Tuning a minibinder against UDP-N-acetylglucosamine acyltransferase

The chemical problem at this site is covering a fairly flat, mostly polar surface that offers little for hydrophobic side chains to grip. The target, UDP-N-acetylglucosamine acyltransferase from Sphingomonadaceae, presents strands bearing I97 and V121 among polar neighbours, a loop running from R123 to T128, and an acidic pair, D53 and E54. All structures and binding effects here come from calculation, with nothing measured.

Target sequence: MKSSLKIFSVASAVFLTGCSAAPLNFTPSNVARSTHRLDAALISTNVTVASKDEQTGKMNTAGAEADVASLWKSTLDDALVRMALFRDDSPRKLSLIVKILELDIQSLGYKAATTATYELVDRNTGQTVYSTKIQTHGGASDYVGVNRSRKSGSRSVQANIEEFLRQVENAQLPQV

Starting binder, 76 residues: SPSAIQAALDDNLEGWEEDEAEEVKEFLEEMRKYRKERKKQGLQDTPEAAAEDERVKREMWERMMQRRRERLAAAQ

Here is the predicted structure of the unmutated complex.
């Protein structure tokens, strides 16, 4: 039984070698410098795929979960630096915690939905100072189905990150 | 070439995240178990329950930060 599973996994890898897969790309299309700053420093960003009992939809990241989380984190970190929203010298130290609740990069579909929660947590107190849950969609057309689903998935995540950046720019942090 | 650049960036960031990522994973798992138990008990619809949930989250966060401090101190 377990040997059959390993053989099946190898066959799947060989199958994908026959096609050029589109790279995942979550980069927002335009990140403008914010017109103001939040009085807080962002110390860390953590991106995690939510446990199955917390997921709200399809979770098709087969074999790419770590790559998805890592790319999502690096995309957020880069975008937030370019946006210049946070102040590195603020005594208020925050962590950004992202849980992915729904994401599909493998179903061969033309459309994908992405749902994630984004929380800013005060590192000193553990208080959640900002929280939002965002669902977005992306679409793509491509003759190669793996490329199509990776593009539509990427676009849905790109939209999710863009919406978070728009929302967090206007966040109202509780008074210290 | 672009893929190699992205992989190098991921390697550098991964080391930094490992120093904290395990503690955050533990915190999230503790919160998940707590919320699952609260749902079984049906105690989630009042302002008092929400305040209790926030107090519990702050306690779990403090324990997570303490575990991180201890690991960093032990690595010295």
């Amino acid at each position: 039984m377990k040997s059959s599973l390993k053989i099946f996994s190898v066959a799947s890898a060989v199958f994908l070698t026959g096609c050029s897969a589109a790279p995942l790309n979550f980069t927002p299309s335009n990140v403008a410098r914010s017109t103001h700053r939040l009085d807080a420093a962002l110390i860390s960003t953590n991106v995690t795929v939510a446990s199955k009992d917390e997921q709200t939809g399809k979770m098709n990241t087969a074999g790419a979960e770590a790559d998805v989380a890592s790319l999502w984190k690096s995309t957020l970190d880069d975008a937030l630096v370019r946006m210049a929203l946070f102040r590195d010298d603020s005594p208020r130290k925050l962590s950004l915690i992202v849980k992915i609740l729904e994401l599909d990069i493998q179903s061969l579909g033309y459309k994908a939905a992405t749902t994630a929660t984004y929380e800013l947590v005060d590192r000193n107190t553990g208080q959640t100072v900002y929280s939002t849950k965002i669902q977005t969609h992306g679409g793509a057309s491509d003759y190669v189905g793996v490329n199509r689903s990776r593009k539509s998935g990427s676009r849905s995540v790109q939209a999710n990150i863009e919406e978070f950046l728009r929302q967090v720019e206007n966040a109202q942090l509780p008074q210290v | 070439s672009p893929s190699a650049i992205q992989a190098a960036l991921d390697d550098n960031l991964e080391g930094w995240e490992e120093d904290e990522a395990e503690e955050v994973k533990e915190f999230l798992e503790e919160m998940r178990k707590y919320r699952k138990e609260r749902k079984k008990q049906g105690l989630q619809d009042t302002p008092e329950a929400a305040a209790e949930d926030e107090r519990v989250k702050r306690e779990m966060w403090e324990r997570m930060m303490q575990r991180r401090r201890e690991r960093l101190a032990a690595a010295q």

The binder initially lays W16, E20, V24, L28 and R32 from helix 2, and K57, R58, W61 and M65 from helix 3, against this surface. Each step is compared with the parent, meaning the best design so far.

The first step, K36G, is predicted to bind far worse. The binder's K36, in helix 2, only grazes target D53, yet with glycine there is no reliable pose. The loss of a positive charge near an acid could matter, as could glycine's tendency to loosen a helix.

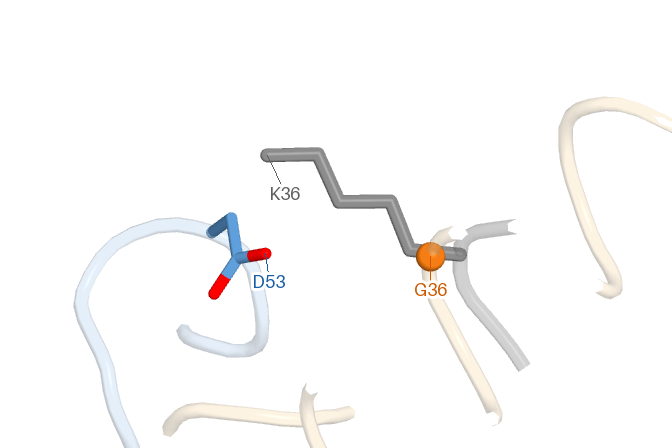
K36G laid onto the parent's pose near target D53, with the old side chain gray, the new one orange and target residues blue. Only one of the repeated predictions is pictured each time, with dashes for its possible hydrogen bonds; the text goes by what most predictions agree on, which may be fewer bonds.

With K36A, computed binding also drops sharply, and the pose is again uncertain. Alanine suits helices, so flexibility is unlikely to be the whole story. Lysine's charge or length probably contributes more than its faint contact suggests.

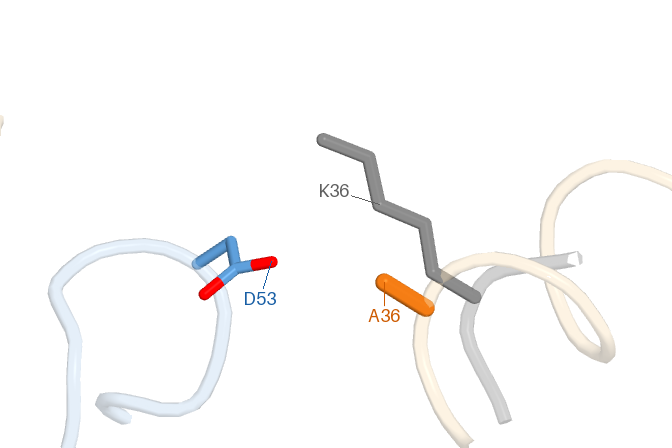
K36A laid onto the parent's pose beside target D53.

W61A with R68F comes out far behind in the prediction, with no dependable placement. The binder's W61 covers target I97, V121, R123 and G126 and hydrogen bonds to the R123 backbone, while its R68 sits near the like-charged R123. Losing the broad indole is the likelier cause, though the changes are not separated.

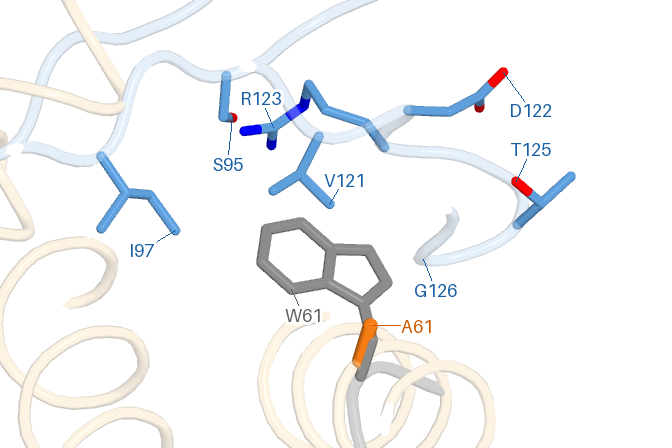
W61A laid onto the parent's pose, with target residues including I97, V121, R123 and G126.

The pair M65Y and R68N is much inferior by the score. In helix 3, it replaces a flexible methionine resting on target R123 with a rigid ring and removes the neighbouring positive charge. The pose becomes uncertain, so easing that apparent repulsion is not enough to carry either pair tried.

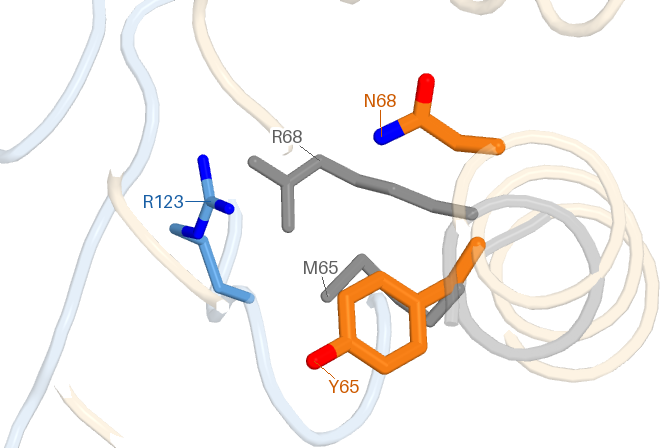
M65Y and R68N beside target R123.

Next come E23F and L28N in helix 2, and the modelled interface improves. Binder position 23 has no steady target contact with either residue. L28 lay against target I97 and K99, whereas N28 only brushes those and T48. Elsewhere, binder N12 gains a backbone hydrogen bond to target R123 and W16 a hydrogen bond to S44, while E20 loses its bonds to N46 and R123. The binder may be settling differently, but neither change can be credited alone. Both enter the parent.

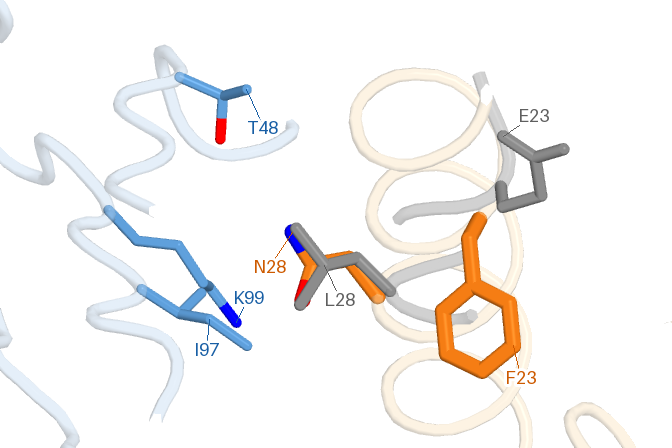
L28N and E23F, with target T48, I97 and K99.

M65K is predicted to bind worse. The lysine hydrogen bonds to the backbone of target N124, but gives up methionine's packing on R123, and binder N12 loses its bond to that arginine. Another positive charge beside R123 may cost more than the new bond returns.

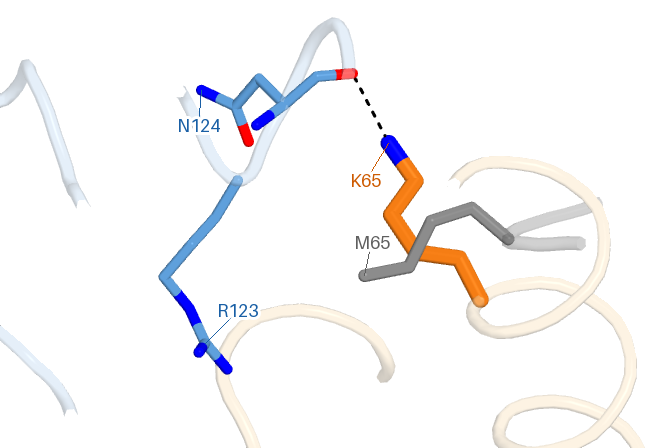
M65K near target R123 and N124.

E62A leaves computed binding about level, and the parent stays. The glutamate in helix 3 only skims target N124 and T125, and alanine makes no lasting contact, so little seems to be at stake in trimming it.

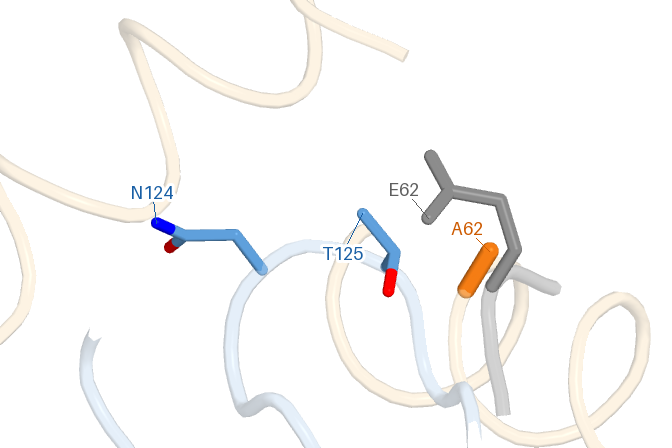
E62A with target N124 and T125.

For R58N, the modelled interface deteriorates severely. The binder's R58 lies along target G126 and Q127, and the variant cannot be placed with confidence. Asparagine is plausibly too short to cover that stretch of loop.

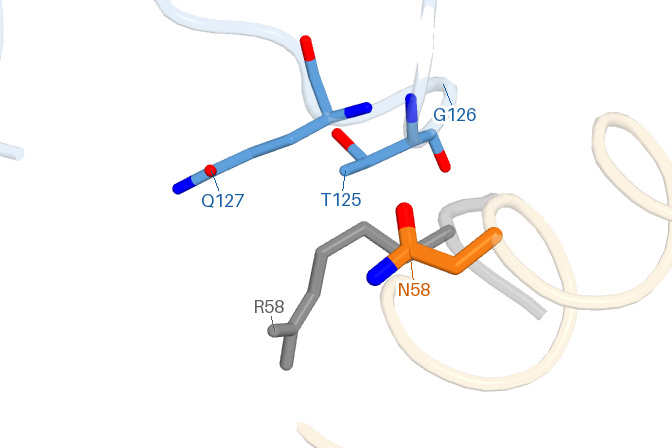
R58N facing target T125, G126 and Q127.

L9E, in helix 1, is about even with the parent by the score and is not kept. Both side chains rest against target N124, suggesting that this contact does not require a hydrophobic residue.

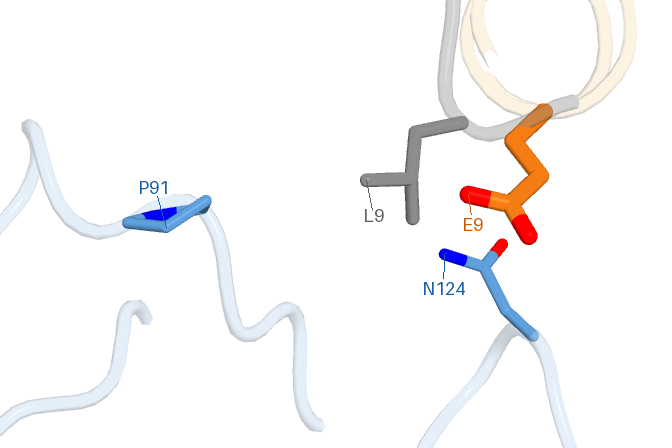
L9E with target P91 and N124.

K57S sends computed binding steeply down. The binder's K57 forms a salt bridge with target E119 and a hydrogen bond with T128. Serine has neither the charge nor the reach for that job, which probably explains why no convincing pose remains.

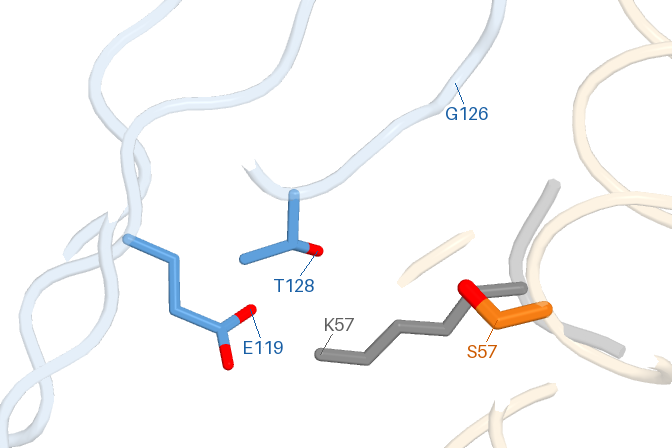
K57S laid onto the parent's pose, with target E119, G126 and T128.

E62K comes out far ahead in the prediction and becomes the parent. Lysine packs against target T125, which glutamate hardly reached. Binder E20 also regains its salt bridge to R123, although the bonds from N12 and W16 and the packing of M65 are lost. Since alanine made no difference, the benefit seems to come from lysine's own chain or charge, beyond simply removing an acid.

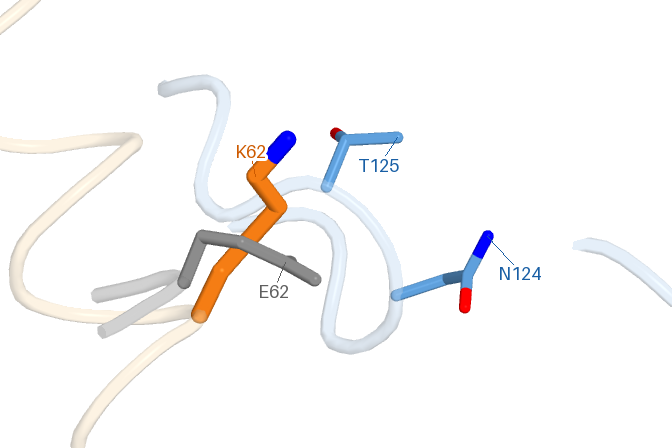
E62K beside target N124 and T125.

Combining K62A with M65K is predicted to bind much worse. Alanine gives up the contact with target T125, and K65 only brushes R123 and N124. Binder W16, E20 and R58 each lose some packing too. This agrees with the earlier results at both positions, though the loss cannot be divided between them.

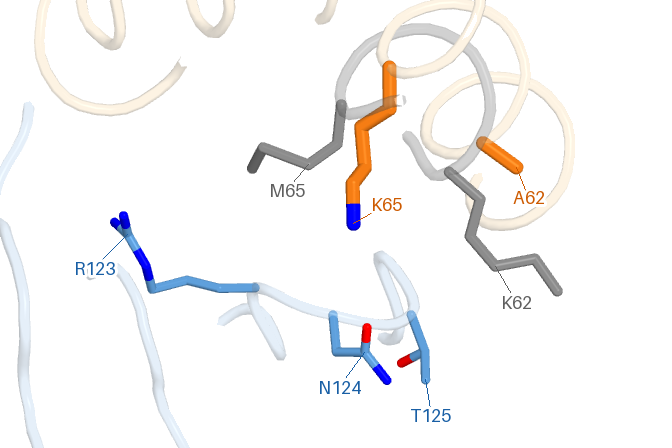
M65K and K62A with target R123, N124 and T125.

M64F is superior by the score and is carried forward. Neither residue at this helix 3 position touches the target steadily, so direct contacts do not explain the gain. Perhaps the ring alters the binder's own packing. Elsewhere, binder D10 gains a backbone hydrogen bond to target R123, L13 replaces W16 against I43, and W16 recovers its bond to S44, while E20 loses the salt bridge to R123.

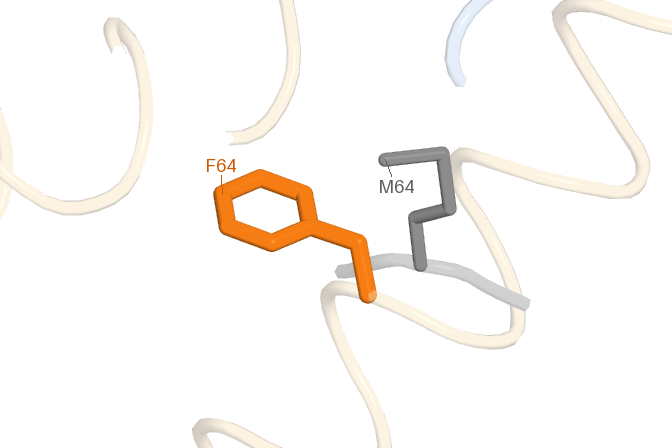
M64F, with no target residue close enough to be drawn.

L13Y together with E17R falls behind in the prediction. Binder L13, in a loop, had packed on target I43, and E17, in helix 2, had formed a salt bridge with K73. Neither replacement keeps a steady contact. Tyrosine may fit poorly, and arginine would be expected to repel K73, so either could be responsible.

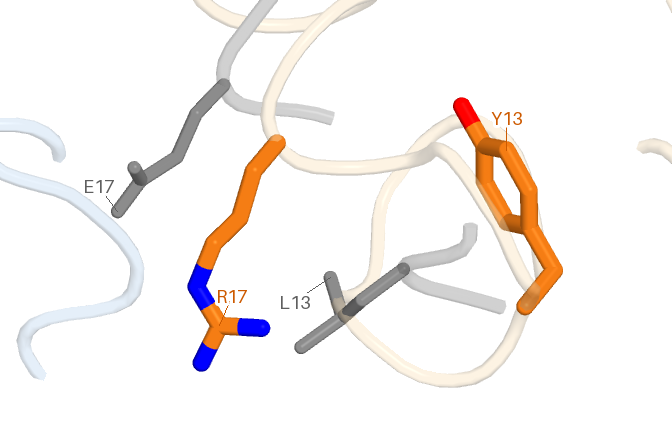
L13Y and E17R, with the old binder laid onto the new pose and no target residue near enough to draw.

With the reversions N28L and K62E, computed binding falls a long way. Leucine again packs on target I97 and K99, and E62 just reaches N124, but binder D10, L13 and W16 lose their contacts with R123, I43 and S44. The earlier single change makes position 62 a suspect, although K62 has no steady target contact in this parent, so its benefit may be indirect. Restoring packing at position 28 does not rescue the pair.

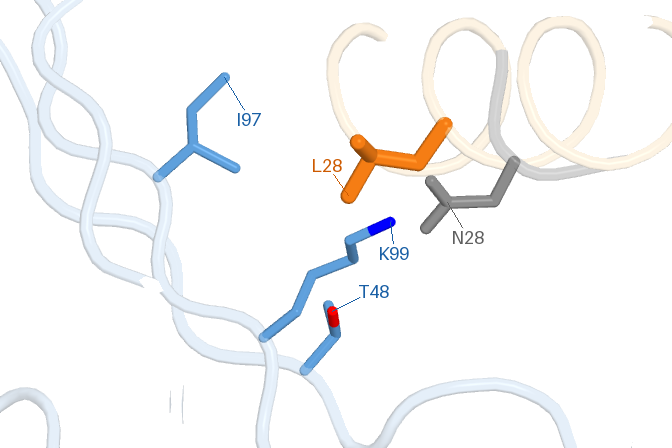
N28L with target T48, I97 and K99.

The best design overall carries E23F, L28N, E62K and M64F. It has a confidently modelled interface and is predicted to bind far better than the start.

Final binder: SPSAIQAALDDNLEGWEEDEAEFVKEFNEEMRKYRKERKKQGLQDTPEAAAEDERVKREMWKRFMQRRRERLAAAQ

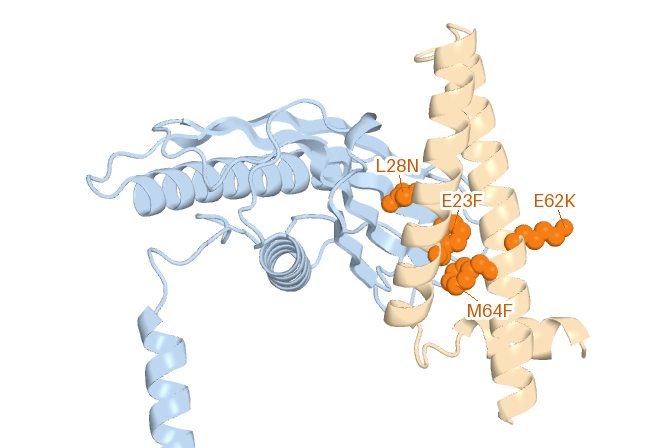
The whole final complex, with the target pale blue, the binder pale orange and side chains that differ from the start as orange spheres.

The predictions favor a binder that holds the target's R123 to T128 loop with long or broad side chains: lysine at 57 for target E119 and T128, arginine at 58 along Q127, and, judging from contacts and a paired change, tryptophan at 61 over V121 and R123. In the final model, binder L13 meets target I43, the acid at 17 pairs with K73, W16 and E20 hydrogen bond to S44, V24 covers N46 and I97, and R35 pairs with target D53 and E54.

They also favor lysine at binder positions 36 and 62, phenylalanine at 64, and F23 with N28 as a pair, even though these touch the target little or not at all. The changes they disfavor are shortening K36, K57 or R58, placing lysine at 65 beside target R123, and replacing L13 and E17 together with bulkier or oppositely charged residues.